# Side-chain substitutions in a minibinder against a Paracoccus MarR regulator

Target, a MarR-family DNA-binding transcriptional regulator from Paracoccus: MQRHDMTRAADSRLEKEQQLRRDLRSVLRKVLRLDATVARRLGIHGTDLASLELLETADEPVTPTMLSDYLGISTGSATAAIDRLERAGFVRRVPNSHDRRGIIIEPVEGQQERLLSAYHQLRSRYAELIEGISDDELDVINRFLKGIERIELS

Starting binder, 83 residues: SYRFLLKLNREELERVLKLAVSFIKKPKKRRKYERVGRRILEDKKNEEKAAIVYFLIEDIVKYGAISAEDGRRVIELGKELAQ

Folding the sequences together gives this model.
């Protein structure tokens, strides 16, 4: 009886672990595709959203070098991202008042409303899922997700 | 969760948003969010204003424009208005 129960519990645990591993990969792909779908409607790439996040959070003027460093991409790729964002009307290049030979990247007025309008339905679907989760369950989920963020391969 | 804000009318949403914006200490950022909020609330064709304002408030907290403690006060006002 007890040994049978322990074996059944171990099999159930292994099955849950296997399901988590499969679902994690599938969810990551789905999240990226959802972001890309919305970004495409805006005329930008899903990875360009990180550029806009830097502009919102930075305490100093954002330069193309800061952007390439933040994204971990080449300067050529950062230039391409800035070009896409400028063409789509999200940012503009302006002279750097502290470096006459440099430029800074500024958000265009109205860009935040465009992002909010484009993403609100997706964000609402995530919010609906979260509403059914207790505070204790959120703590567990957040701890697991933070654990993933901390994984490093040296 | 800010979903209770979806029950608020335009005037109530404006009150909650004004409180959130009032906690923003950096004047340039505060003025930016004031303009963003005003444009969303004044857009007569936007039938999803509550959801968009909800996520604007979430962004104000997420991007560190206000403290988590001040964000909780914003949530408390919204809950009181939703009753």
């Amino acid at each position: 009886m007890q040994r049978h129960d322990m074996t059944r519990a171990a099999d159930s645990r292994l099955e849950k672990e296997q399901q988590l591993r499969r679902d994690l990969r599938s969810v990551l792909r789905k999240v990226l595709r959802l972001d890309a779908t919305v970004a495409r409607r805006l005329g930008i790439h899903g990875t360009d959203l990180a550029s806009l996040e830097l502009l919102e959070t930075a305490d100093e003027p954002v330069t193309p070098t800061m952007l390439s460093d933040y994204l971990g991409i080449s300067t050529g790729s950062a230039t391409a991202a800035i070009d896409r964002l400028e063409r789509a009307g999200f940012v503009r290049r302006v002279p750097n008042s502290h470096d006459r030979r440099g430029i800074i990247i500024e958000p265009v007025e109205g860009q935040q409303e465009r992002l909010l309008s484009a993403y609100h339905q997706l964000r609402s679907r995530y919010a609906e899922l979260i509403e059914g989760i207790s505070d204790d369950e959120l703590d567990v989920i957040n701890r697991f997700l933070k654990g993933i963020e901390r994984i490093e391969l040296s | 969760s800010y979903r209770f804000l979806l029950k608020l009318n335009r005037e109530e949403l404006e009150r909650v948003l004004k409180l959130a914006v009032s906690f923003i200490k950096k004047p340039k950022k505060r003025r930016k969010y004031e303009r963003v909020g005003r444009r969303i609330l004044e857009d007569k064709k936007n039938e999803e204003k509550a959801a968009i304002v909800y996520f604007l408030i979430e962004d104000i907290v997420k991007y560190g424009a206000i403290s988590a403690e001040d964000g909780r006060r914003v949530i408390e006002l919204g809950k009181e208005l939703a009753q």

The site was mostly helical, with an acidic stretch (target Glu53, Glu56, Asp59, Glu109 and Glu113) and a helix face bearing Leu116, Ser117, His120, Arg123 and Ser124, followed by Glu128 and Glu131. The binder met it mainly through helices 3 and 4.

All structures and binding effects here were computed, and none was measured. Each variant was compared with the baseline, the best design up to that point.

## Variant 1: R39W

R39W sharply decreased predicted affinity. Binder Arg39, in helix 3, had packed against target Glu109 and formed salt bridges with Glu109 and Glu113. The variant had no reliable binding pose, perhaps because this background depended on charge pairing that tryptophan cannot supply.

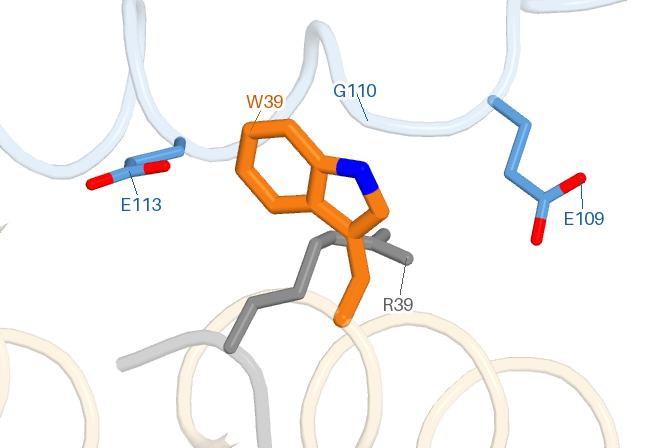
R39W near target Glu109 and Glu113, with the old side chain gray, the new one orange and target residues blue. Throughout, dashed lines are the polar contacts of just the one model drawn; the discussion ignores those that don't recur across predictions.

## Variant 2: R3F, R39D, I40Q

Together, R3F, R39D and I40Q were predicted to be strongly deleterious. Binder Arg3, in helix 1, had paired with target Glu128 and Glu131, while Ile40 had rested against target Glu113. No convincing complex emerged. Removing both arginines and placing aspartate beside glutamates plausibly spoiled the charge match.

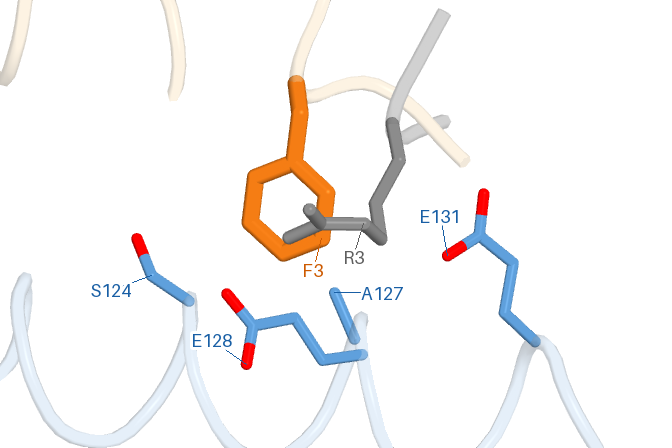
R3F near target Glu128 and Glu131.

## Variant 3: R3L, V36A

The R3L and V36A pair scored far below the baseline. Leucine could not reproduce the salt bridges of binder Arg3, and alanine offered less surface than Val36, in helix 3, had presented to target Glu113. Either loss might explain why the binder could not be placed confidently.

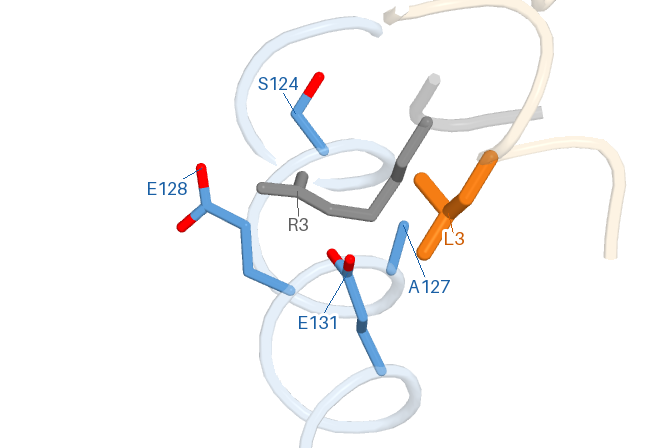
R3L beside target Glu128 and Glu131.

## Variant 4: K32M

K32M alone had a large negative predicted effect, leaving the docking uncertain. Binder Lys32, in helix 3, had made a salt bridge with target Glu56 and a hydrogen bond to Gln112. Methionine is similarly long but uncharged, suggesting that the lysine's amino group was what mattered.

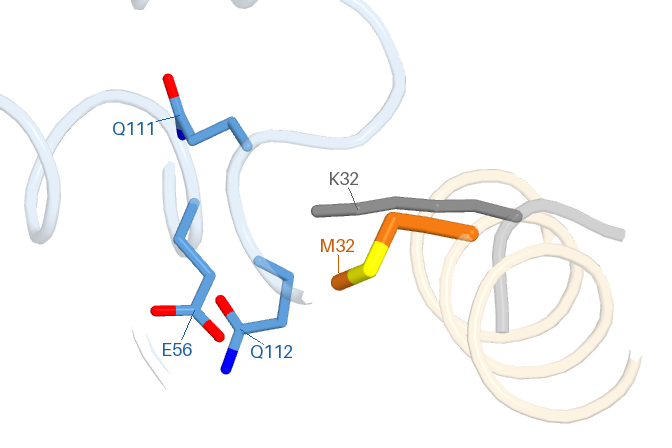
K32M near target Glu56 and Gln112.

## Variant 5: Y33I, E48K, F55L

Predicted affinity fell steeply with Y33I, E48K and F55L. Binder Tyr33, in helix 3, had hydrogen-bonded to target Glu56. In helix 4, Glu48 had hydrogen-bonded to target His120, and Phe55 had lain across His120, Arg123 and Ser124. With both rings removed, a charge reversed and no dependable pose, the causes could not be separated.

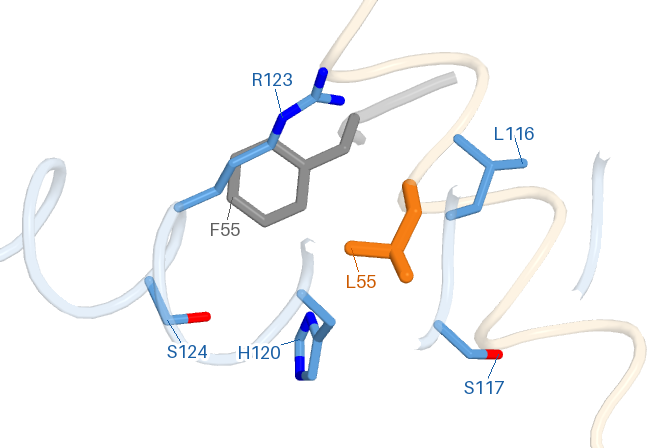
F55L near target His120, Arg123 and Ser124.

## Variant 6: K26H, N46R, Y54F

K26H, N46R and Y54F scored well below the baseline. Binder loop residue 26 lost its salt bridge to target Asp59, although Lys29 picked one up. Arg46, in helix 4, gained a hydrogen bond to target Ser117, and position 54 still made no lasting contact. Binder Tyr33 and Tyr63 also lost packing against target Glu56 and Glu53, respectively, so the losses apparently outweighed the gains.

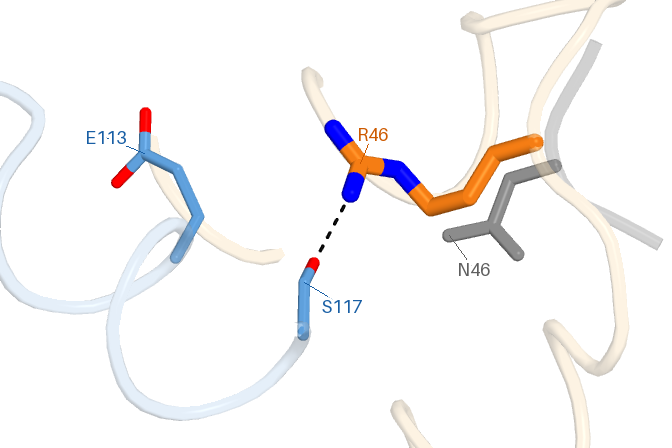
N46R near target Glu113 and Ser117.

## Variant 7: Y33F, F55Y

For Y33F with F55Y, the predicted effect was strongly negative, and no credible pose remained. One substitution removed the hydroxyl suited to bonding with target Glu56; the other added one to the ring lying against target His120 and Arg123. Keeping both positions aromatic was not enough.

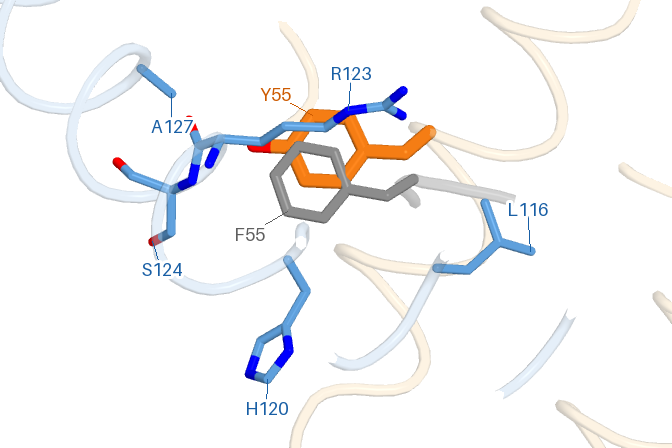
F55Y beside target His120, Arg123 and Ser124.

## Variant 8: K29E, R39W, F55M

Combining K29E, R39W and F55M greatly decreased predicted affinity. Binder Lys29, in helix 3, had donated a hydrogen bond to the backbone of target Glu56, which a glutamate side chain cannot do. The Arg39 charge and Phe55 ring went too, and the unresolved binding mode left the cause open.

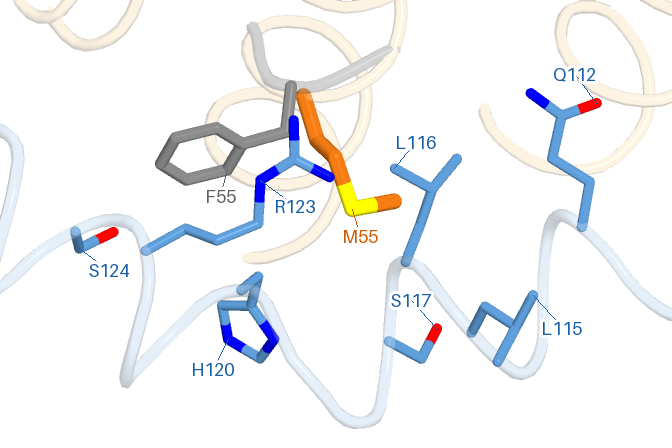
F55M near target His120 and Arg123, with the variant superimposed on the earlier design's pose.

## Variant 9: I52M

I52M was predicted to be beneficial and became the baseline. In helix 4, binder Ile52 had packed against target Leu116 and His120; methionine contacted Leu116 and Ser117. Its flexible, unbranched chain may have fitted this surface better. The gain came despite lost hydrogen bonds from binder Lys32 to target Gln112 and binder Glu48 to target His120.

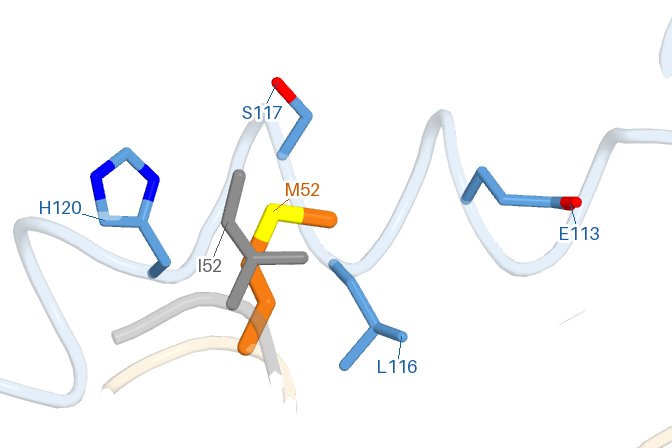
I52M near target Leu116, Ser117 and His120.

## Variant 10: R39W

On the Met52 baseline, R39W was predicted to be strongly deleterious. Binder Arg39 had both packed against and paired with target Glu109 and Glu113. The pose again became uncertain, so Met52 alone did not make room for this exchange.

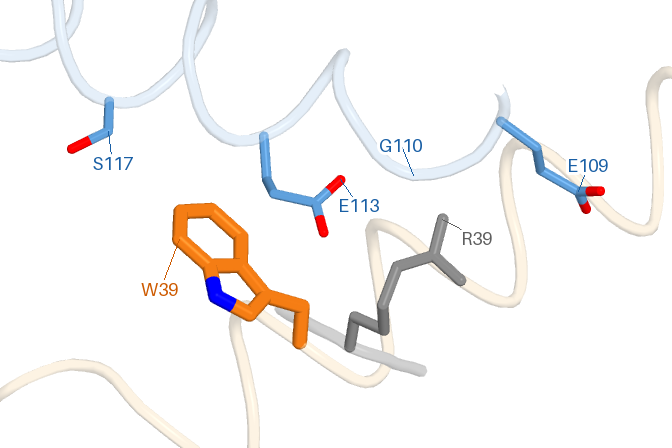
R39W near target Glu109, Glu113 and Ser117.

## Variant 11: L8V, R39W, K62A

Predicted affinity increased with L8V, R39W and K62A, and all three were carried forward. Binder Trp39 gave up the arginine's salt bridges but spread against target Glu113, Leu116 and Ser117. Binder Arg35 gained a salt bridge to Glu113, possibly compensating. The backbone of binder Phe55 also bonded to target Arg123, while Met52 lost contact with target Ser117.

Binder loop position 8 had no persistent target contact before or after, and Lys62, in helix 4, had only grazed target Glu53. Since R39W alone had scored poorly, one or both companions apparently mattered, but the contacts did not reveal how.

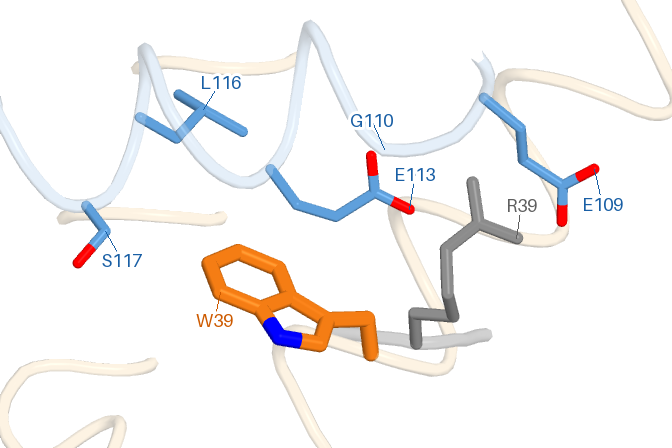
R39W near target Glu113, Leu116 and Ser117.

## Variant 12: R3F, E48R, F55T

R3F, E48R and F55T had a large negative predicted effect. Binder Arg3 had rested on target Glu131, and Glu48 had contacted target His120 and hydrogen-bonded to Ser124. Reversing that charge near target Arg123, or shrinking Phe55 to threonine, could account for the lack of a trustworthy pose.

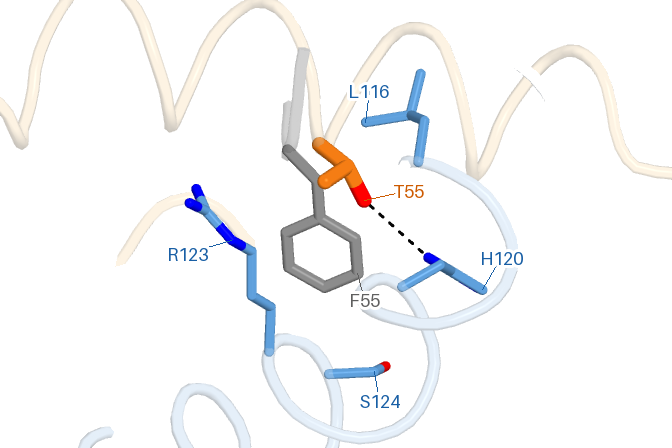
F55T near target His120, Arg123 and Ser124.

## Variant 13: Y2R, M52Q, D59L

The Y2R, M52Q and D59L variant scored far below the baseline and could not be docked reliably. Binder Tyr2, in helix 1, had hydrogen-bonded to target Ser124 and packed against Ala127. Glutamine put a polar group where Met52 had met target Leu116, and leucine could not keep binder Asp59's salt bridge to target Arg123. Each could have contributed.

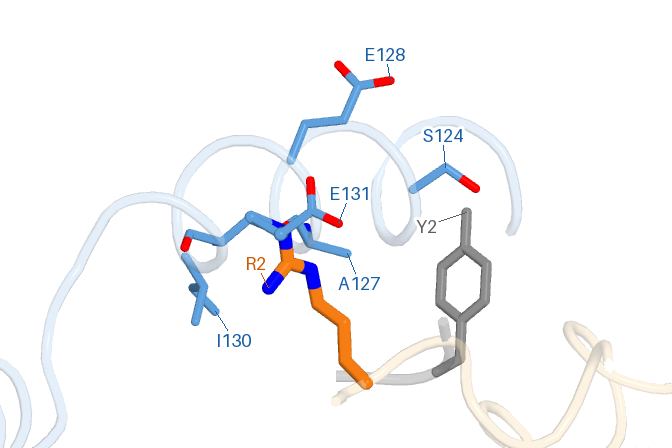
Y2R near target Ser124, Ala127 and Glu128.

## Variant 14: F55H, E58A

F55H with E58A markedly decreased predicted affinity. Binder His55 still lay against target His120 and Arg123, and traded packing on Ser124 for hydrogen bonds to it. Ala58, in helix 4, only brushed target Arg123, where glutamate had formed a salt bridge. The new bonds seemingly could not offset the lost charge pair, the less hydrophobic ring, or both.

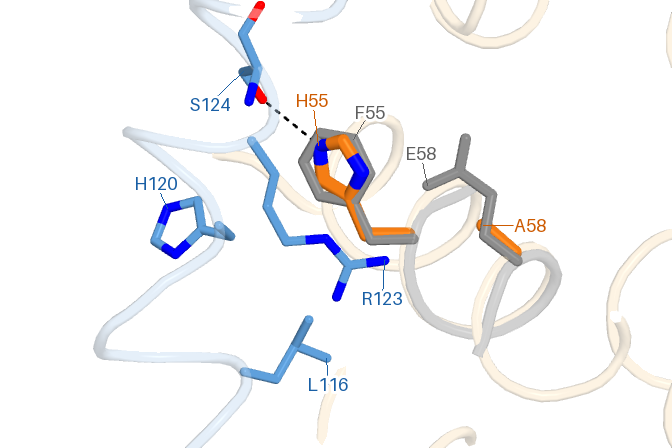
F55H and E58A near target His120, Arg123 and Ser124.

## Variant 15: K26R, R35K

K26R and R35K together had a positive predicted effect and were kept. Binder Arg26 preserved the salt bridge to target Asp59, while position 35, in helix 3, switched its salt bridge from target Glu113 to Glu109. Binder Tyr63 gained packing against target Glu53 and Gln112, plus a hydrogen bond to Gln112. Retaining the charges while altering their reach may have improved the seating, though neither substitution was tested alone.

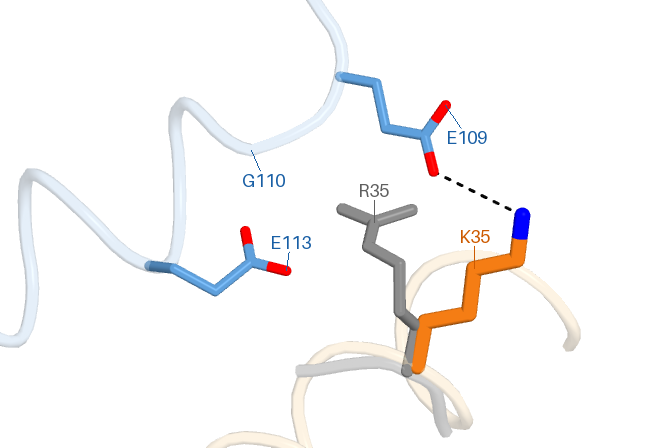
R35K near target Glu109 and Glu113.

## Variant 16: Y2A, K35H, E58S

Y2A, K35H and E58S were predicted to be highly deleterious, with no well-defined complex. Alanine removed the ring that had met target Ser124 and Ala127. Mostly neutral histidine and short serine were probably poor replacements for the partners of target Glu109 and Arg123, respectively.

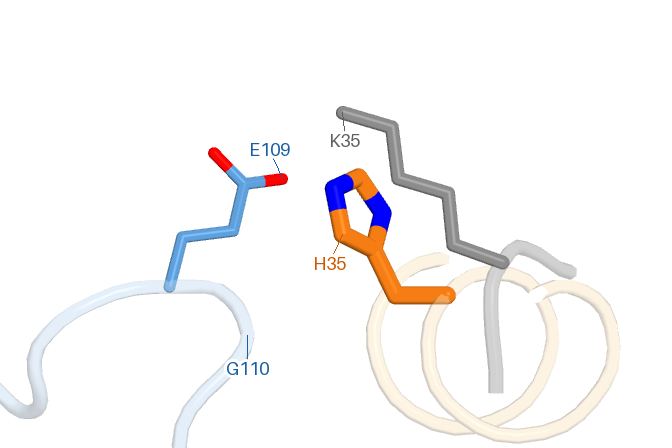
K35H beside target Glu109 and Gly110.

## Variant 17: Y33R, L56Q

Predicted affinity dropped sharply with Y33R and L56Q. Binder Tyr33 had bonded to target Glu56 and packed against Gln112, whereas binder Leu56, in helix 4, only skimmed target Leu116. The pose was uncertain; losing the ring or disturbing the binder's own packing were possible causes.

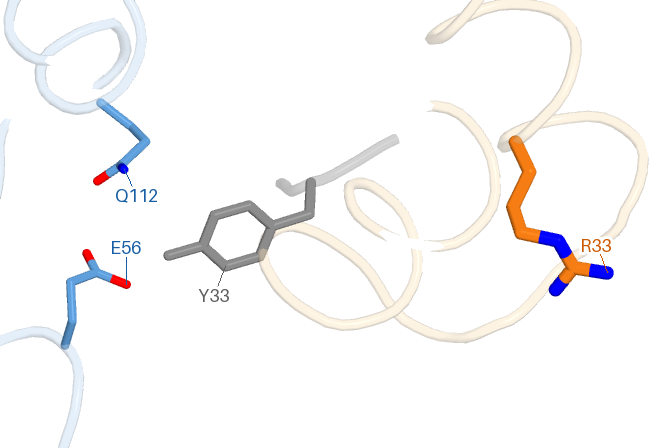
Y33R near target Glu56 and Gln112, with the variant superimposed on the earlier design's pose.

## The final design and the target's preferences

Variant 15 was the best overall, carrying L8V, K26R, R35K, R39W, I52M and K62A. It scored far above the starting binder and had a confidently predicted interface.

Final sequence: SYRFLLKVNREELERVLKLAVSFIKRPKKRRKYEKVGRWILEDKKNEEKAAMVYFLIEDIVAYGAISAEDGRRVIELGKELAQ

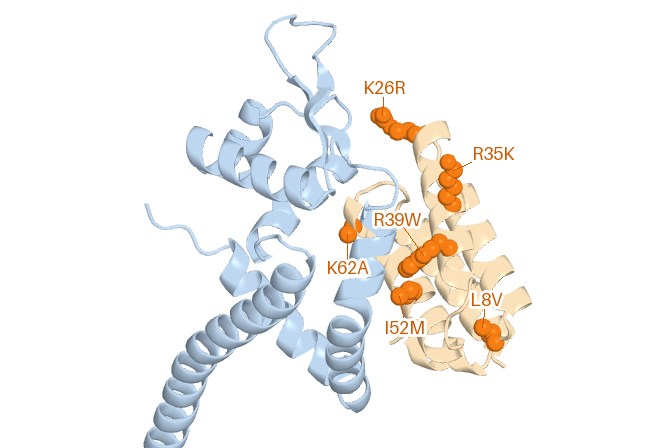
The final complex, with the target pale blue, the binder pale orange and side chains that differ from the start as orange spheres.

The predictions favored matching charges: basic binder residues at 26, 32 and 35 facing target Asp59, Glu56 and Glu109, and acidic ones at 58 and 59 facing target Arg123. Between them, they favored hydrophobic packing around target Leu116 and His120 from binder Ile40, Met52 and Phe55. Trp39 joined that patch only when accompanied by L8V and K62A.

Binder tyrosines supplied both packing and hydrogen bonds: Tyr2 at target Ser124, Tyr33 at Glu56 and Gln112, and Tyr63 at Gln112.

The predictions argued against neutralizing binder Lys32 or introducing Trp39 on its own. Replacing binder Tyr2, Arg3, Tyr33, Glu48, Phe55 or Glu58 also looked risky, although that evidence came entirely from combined substitutions. Extra hydrogen bonds did not rescue variants that gave up existing packing and charge pairs.